Target, glucosamine 6-phosphate N-acetyltransferase from Saccharomycetales: MSGLPDGFYIREIELQDYEGVKLTLKNLTVVEPLTKQSFENVVTFWKTQLVRNTIKTYNVYVIVHLDNEGREDGIAAVGTLFLEQKLIHGGGLVGHIEDISVSENYQGKSLGKHLIAHLSNVGRDAGCYKVILDCAEKNIGFYEKCGYKRAAIEMDKRF

Starting design, an 87-residue minibinder: GRPVTERERRNLRDARERLERDTGYRDVEVELDEERILTVTFRDRRRHRRLSAGERERLRRKLLLPVVRAMNRVGPDQVRRVEVVLE

Computed backbone of the complex, before any changes:
Amino acid sequence: MSGLPDGFYIREIELQDYEGVKLTLKNLTVVEPLTKQSFENVVTFWKTQLVRNTIKTYNVYVIVHLDNEGREDGIAAVGTLFLEQKLIHGGGLVGHIEDISVSENYQGKSLGKHLIAHLSNVGRDAGCYKVILDCAEKNIGFYEKCGYKRAAIEMDKRF
Amino acid sequence: GRPVTERERRNLRDARERLERDTGYRDVEVELDEERILTVTFRDRRRHRRLSAGERERLRRKLLLPVVRAMNRVGPDQVRRVEVVLE
């Protein structure tokens, strides 16, 4: 887990992270309405979800910043790895990287790359035969530097 | 949980040595369990007994900085949480 700047480290999301995660996710998309209670309900739900009765389905990580007194003073990035149980590929697992966001206060430190690498390794070690994600065209170059390649096009239908 | 690999055990030994050098403690234990919780124990019972509860908490917090630095440089991957313990 090398390469993070001093004062940053990756850990699993915790209930205390509501404000920092909400703020960080706003850089990505619409977050409102998200109450503290709804956040806690979702995090608690994630903790109970298992694929194959043993492997965590939701692997949600943050990069935190520590001040010079060792206090957590900011959420610098957040991201999700979700495991999908398939029938195809011999009942294989596919990892999905979702909701990657780096706080605008912490740009320029390669934090996104480190988080993607961490989540990819979580997927690999869980036994996924691949890890996939979707991104805007402007971000293709970034994900290629993370070791990903173009594969398919996302289609959506809004309700 | 995920079992600790031989590479991870080497990484933990390297992290312990770095921590002893960087913090000046002569007795540091670094353990990773199958739940991927890293526990770093700094042992100096005579020093720690003289500290108030608030002083222990402040020391624990300060020691987290070199722990995180060591983990970022030589430590094992996929740590869920880091805990610092004073003994």

The site includes target strand residues Tyr9 and Leu66, acidic loop residues Asp6 and Glu69, and a helix bearing His118, Val122 and Asp125. Binder helix 3 lies against the strands and loops, and the loop after it reaches the target helix and target Glu12. All structures and binding outcomes here are computed; none is measured.

In step 1, p.Ala15Met leaves the design a far stronger predicted binder. Position 15, in binder helix 1, makes no steady target contact with either side chain, so the effect is presumably indirect. Binder Met71 now rests on target Tyr9 and binder Asn72 hydrogen-bonds to target Ser2, while binder Arg61 loses its bond to the target Glu69 backbone. This variant becomes the working design.

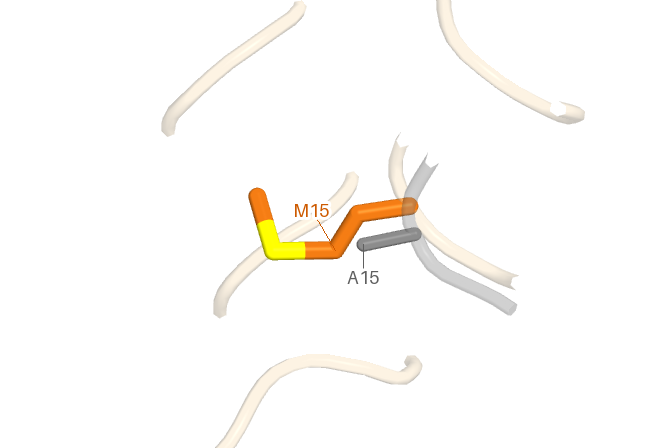
Close-up of p.Ala15Met, with the old side chain gray and the new one orange; target residues, blue in close-ups, are too distant to appear here. Throughout, dashed lines are the polar contacts of just the one model drawn; the discussion ignores those that don't recur across predictions.

In step 2, p.Leu65Arg + p.Val68Phe + p.Asp77Met pushes predicted binding sharply downward. In the working design, helix 3 residues Leu65 and Val68 cover target Leu66, Val68 also meets target Tyr9, and loop residue Asp77 hydrogen-bonds to the target Met1 backbone. The variant cannot be placed reliably. Charge and bulk may suit this nonpolar patch poorly, but no replacement is isolated.

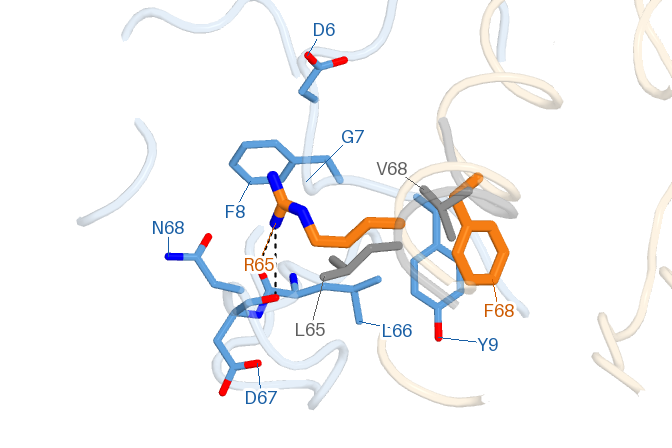
Replacements p.Leu65Arg + p.Val68Phe, with target Asp6, Tyr9 and Leu66.

Step 3 sets p.Ile37Val + p.Lys62Ala + p.Val68Phe against the working design: the variant is predicted to bind far more weakly. Its position on the target is uncertain. Binder Ile37, in strand 2, has no steady contact to lose, whereas alanine cannot keep the salt bridge from binder Lys62 to target Glu69. The recurrence of Phe68 suggests crowding, without proving it.

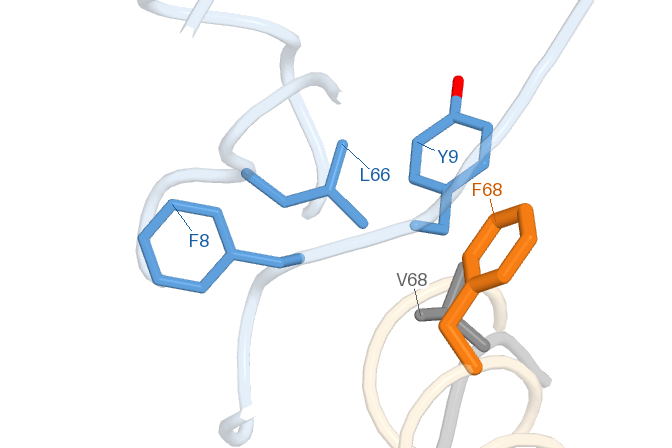
Replacement p.Val68Phe, with target Phe8, Tyr9 and Leu66.

The binder in step 4 carries p.Val79Leu and roughly matches the working design in predicted binding. Either loop side chain only grazes target Ile10, Tyr61 and His118. The salt bridge from binder Arg58 to target Glu69 and the contact of binder Gln78 with target Val122 disappear at little apparent cost. Val79 is retained.

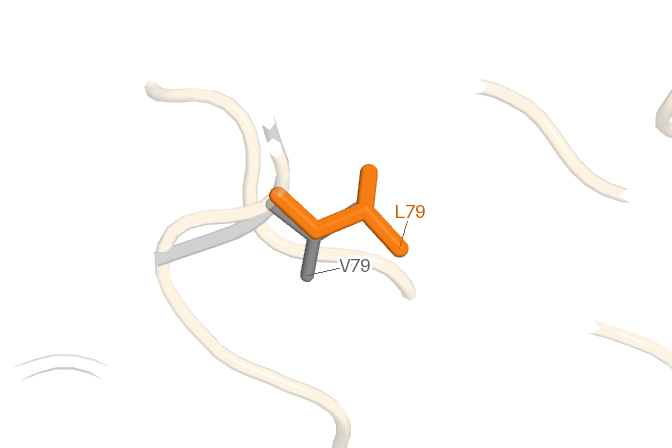
Replacement p.Val79Leu, with no target residue near enough to draw.

In step 5, p.Asn11Phe + p.Leu64Val + p.Val82Trp makes for a worse predicted binder. The shorter Val64 in helix 3 meets target Gly70 instead of Leu66, and binder Arg58 and Lys62 lose their salt bridges to target Glu69. These losses may explain the decline, since binder position 11 still brushes target Met1 and position 82, in strand 3, still lies on target Tyr9.

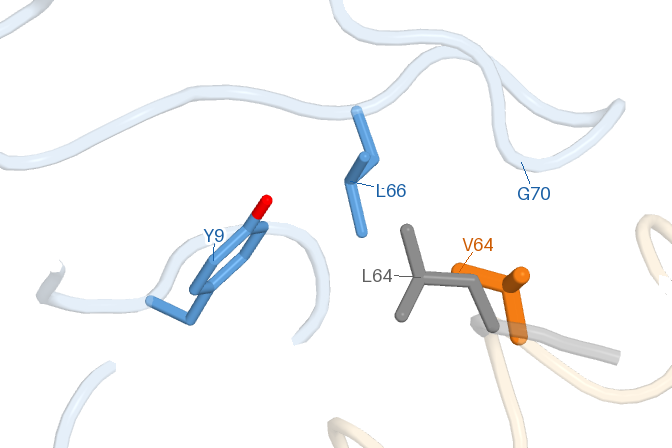
Replacement p.Leu64Val, with target Tyr9, Leu66 and Gly70.

In step 6, p.Asp77Ser leaves the design a weaker predicted binder. Serine loses the aspartate's hydrogen bond to the target Met1 backbone. Bonds from binder Gly75 to target Met1 and binder Asn72 to target Ser2 also go, as does binder Gln78 packing against target Val122. In this background, aspartate may help hold the loop beside the target's N-terminus.

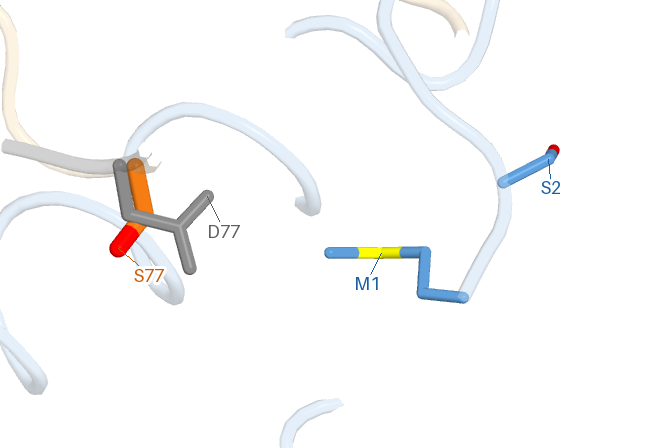
Replacement p.Asp77Ser, with target Met1 and Ser2.

In step 7, p.Arg61Lys + p.Lys62Glu + p.Leu65Arg pushes computed binding downward. On helix 3, Lys61 gives up packing against target Gly70 and Arg71, and Glu62 puts an acid beside target Glu69, exchanging the salt bridge for a backbone hydrogen bond. Binder Arg65 still touches target Leu66 and pairs with target Asp6, but binder Arg73 loses its own bridge to that aspartate. The new contacts apparently fail to repay the losses.

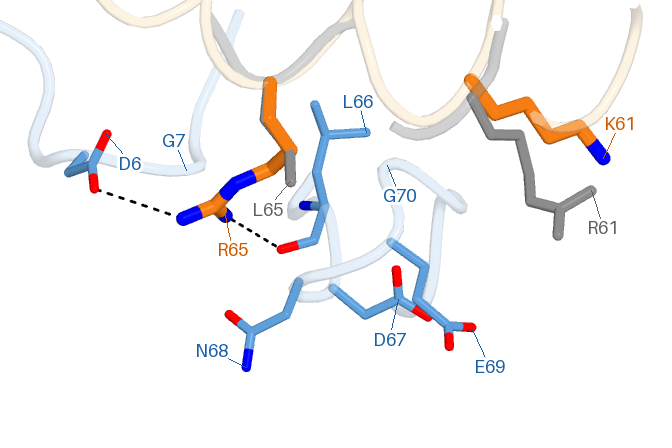
Replacements p.Arg61Lys + p.Leu65Arg, with target Asp6, Leu66, Glu69 and Gly70.

Step 8 compares p.Leu65Tyr + p.Val68Met + p.Arg80Glu with the working design: the variant is expected to bind far more weakly. No dependable arrangement of the complex emerges. Larger side chains at binder positions 65 and 68 may overfill the space above target Leu66 and Tyr9. In the binder loop, Glu80 also reverses the charge that pairs with target Glu12.

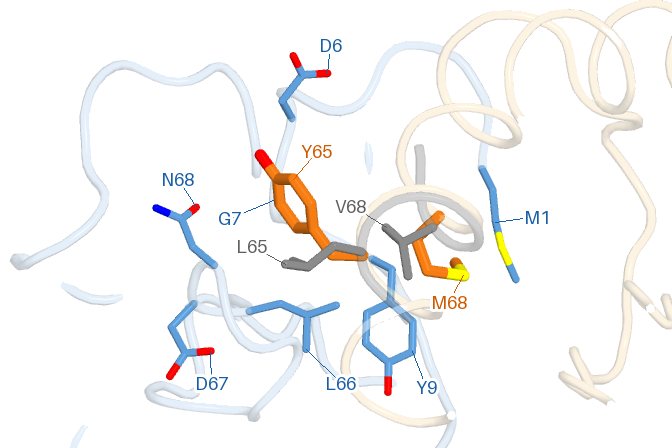
Replacements p.Leu65Tyr + p.Val68Met, with target Asp6, Tyr9 and Leu66.

The binder in step 9 carries p.Leu64Lys + p.Asn72Leu + p.Arg73Asn and greatly underperforms the working design in predicted binding. Its contacts are too uncertain to read, but each helix 3 replacement has a plausible cost. Lys64 brings charge to the position facing target Leu66. Leu72 lacks the amide with which asparagine bonds to target Ser2 and the Phe8 backbone, and Asn73 cannot form a salt bridge with target Asp6.

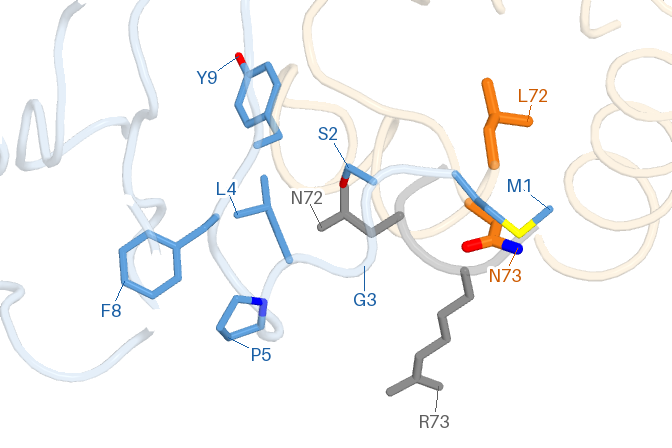
Replacements p.Asn72Leu + p.Arg73Asn, overlaid on the earlier design's pose, with target Ser2, Leu4 and Phe8.

In step 10, p.Lys62Arg + p.Arg73Ala + p.Asp77Met makes for an essentially unchanged predicted binder and is not carried forward. Binder Arg62 preserves the positive charge, packing and salt bridge at target Glu69. Binder Ala73 and Met77 lose their links to target Asp6 and Met1, respectively. Those links seem dispensable here, so the lost Asp77 hydrogen bond may not fully explain step 6.

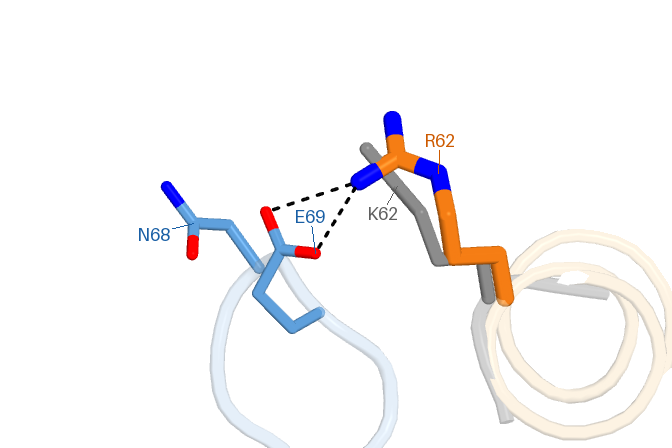
Replacement p.Lys62Arg, with target Asn68 and Glu69.

In step 11, p.Arg73Lys + p.Val79Met + p.Arg80Leu leaves the design a far weaker predicted binder. Binder Lys73 does not keep the bridge to target Asp6, and binder Met79 settles against target Met1. Binder Leu80 touches target Glu12, but the salt bridge and backbone hydrogen bond there are gone. Because step 10 tolerates losing the Asp6 bridge, the loop replacements are the likelier cause.

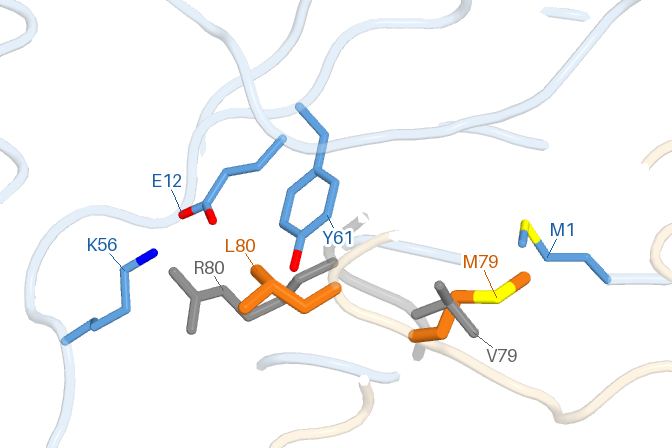
Replacements p.Val79Met + p.Arg80Leu, with target Met1, Glu12, Lys56 and Tyr61.

In step 12, p.Val68Ala + p.Pro76Val + p.Val79Ile pushes predicted binding upward, giving a new working design. Binder Ala68 keeps contact with target Tyr9 while releasing Leu66, binder Ile79 gains a backbone-to-backbone hydrogen bond with target Glu12, and binder Val76 has no steady partner. The gain comes despite lost links from binder Arg58 to target Glu69 and binder Asn72 to target Ser2. A smaller residue at 68 may let helix and loop seat better, although the contributions cannot be separated.

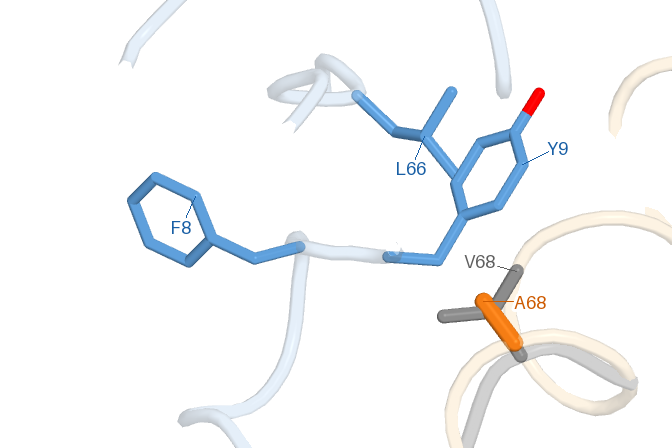
Replacement p.Val68Ala, with target Phe8, Tyr9 and Leu66.

Step 13 sets p.Arg61Tyr + p.Lys62Ala + p.Gln78Ala against this working design: the variant is modelled to bind more weakly. Binder Ala78 still touches target Val122 but loses glutamine's packing against His118 and hydrogen bond to Asp125. Binder positions 61 and 62 stop packing against target Glu69, though Ala62 bonds to its backbone, and binder Ile79 loses its bond to target Glu12. A new salt bridge from binder Asp77 to target Arg124 is among gains that appear insufficient.

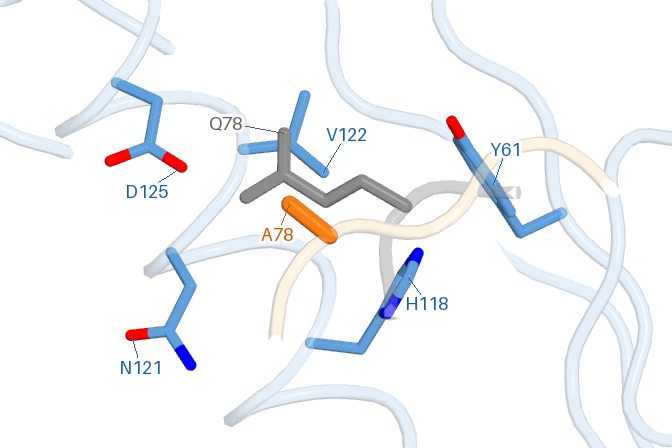
Replacement p.Gln78Ala, with target His118, Val122 and Asp125.

The binder in step 14 carries p.Val76Pro + p.Asp77Ile + p.Val82Ile and outperforms the working design in predicted binding, taking its place. The restored Pro76 and new Ile77 only skim target Asn121 and His118, respectively; the Asp77 bond to target Met1 is already absent before this step. Binder Ile82 keeps valine's contact with target Tyr9, binder Ile79 joins it, and binder Arg58 regains its bridge to target Glu69. Fuller nonpolar cover of the tyrosine ring may contribute.

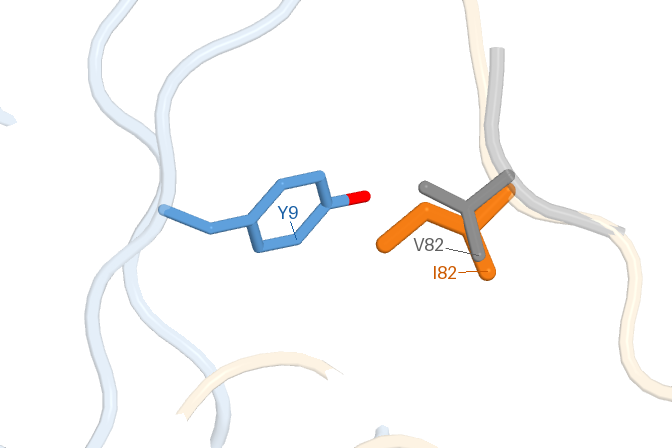
Replacement p.Val82Ile, with target Tyr9.

In step 15, p.Thr5Tyr + p.Leu65Thr + p.Ile79Ser makes for a worse predicted binder. Binder Thr65 trades packing against target Leu66, Asn68 and Gly70 for hydrogen bonds to the Asp67 and Gly70 backbones. Binder Ser79 loses contact with target Tyr9, Arg11 and Glu12, while Tyr5, in a binder loop, scarcely reaches target Asp125. Polar contacts seem a poor substitute for aliphatic packing here.

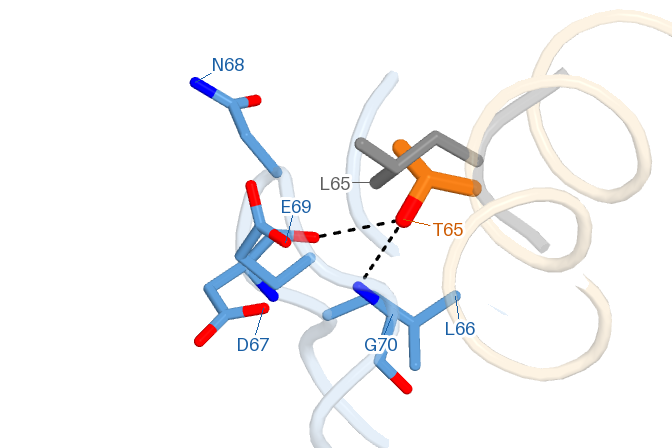
Replacement p.Leu65Thr, with target Leu66 through Gly70.

In step 16, p.Asn11His + p.Arg73Ala + p.Glu87Arg leaves the design an about equally good predicted binder and is not adopted. Binder positions 11 and 87 have no steady target contact before or after. Binder Ala73 again loses the salt bridge to target Asp6 without evident penalty, perhaps because binder Arg69 also pairs with that acid.

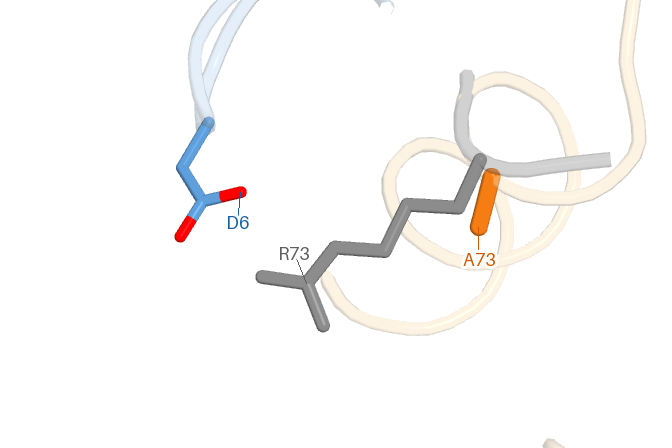
Replacement p.Arg73Ala, with target Asp6.

In step 17, p.Arg58Tyr pushes predicted binding downward. This helix 3 arginine forms a salt bridge with target Glu69, which the neutral tyrosine only grazes; binder Lys62 meanwhile gains a bond to the target Asn68 backbone. Lost charge pairing is a plausible cause, but the same bridge disappears without a net penalty in steps 4, 10 and 12. The nearby positive charge may matter more than the bridge itself.

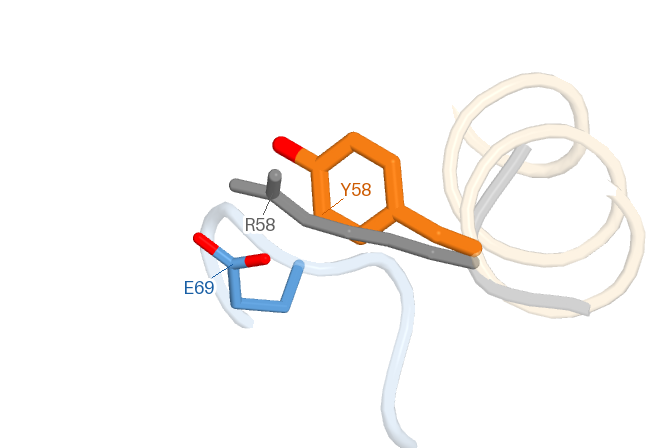
Replacement p.Arg58Tyr, with target Glu69.

The best design overall is that of step 14, with a confidently modelled interface and far better predicted binding than the start. It carries p.Ala15Met + p.Val68Ala + p.Asp77Ile + p.Val79Ile + p.Val82Ile.

Final design: GRPVTERERRNLRDMRERLERDTGYRDVEVELDEERILTVTFRDRRRHRRLSAGERERLRRKLLLPVARAMNRVGPIQIRRIEVVLE

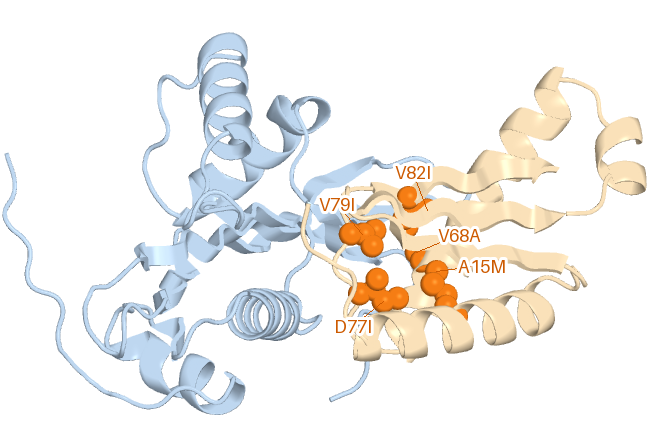
The whole final complex, with the target pale blue, the binder pale orange and side chains that differ from the start as orange spheres.

The predictions favor a nonpolar center: binder Leu64 and Leu65 against target Leu66, and binder Ala68, Met71, Ile79 and Ile82 around target Tyr9. Around it, they favor basic side chains facing target acids, with binder Arg58 and Lys62 (or arginine) at Glu69, binder Arg69 at Asp6, and binder Arg80 at Glu12 and Glu14. Binder Arg61 packs along target Glu69 to Arg71. Amides supply hydrogen bonds, from binder Asn72 to the target Phe8 backbone and from binder Gln78 to target Asp125. Methionine is favored at binder position 15 despite making no steady target contact, whereas position 73 can accept alanine and position 77 depends on context.

The predictions disfavor binder Tyr58 and, in the background tested, Ser77. On evidence from combined replacements only, they also argue against bulk at binder position 68, shortening or charging Leu64, polar or charged substitutes for Leu65, serine at 79, removing the amides at 72 and 78, and losing the positive charge at 62 or 80.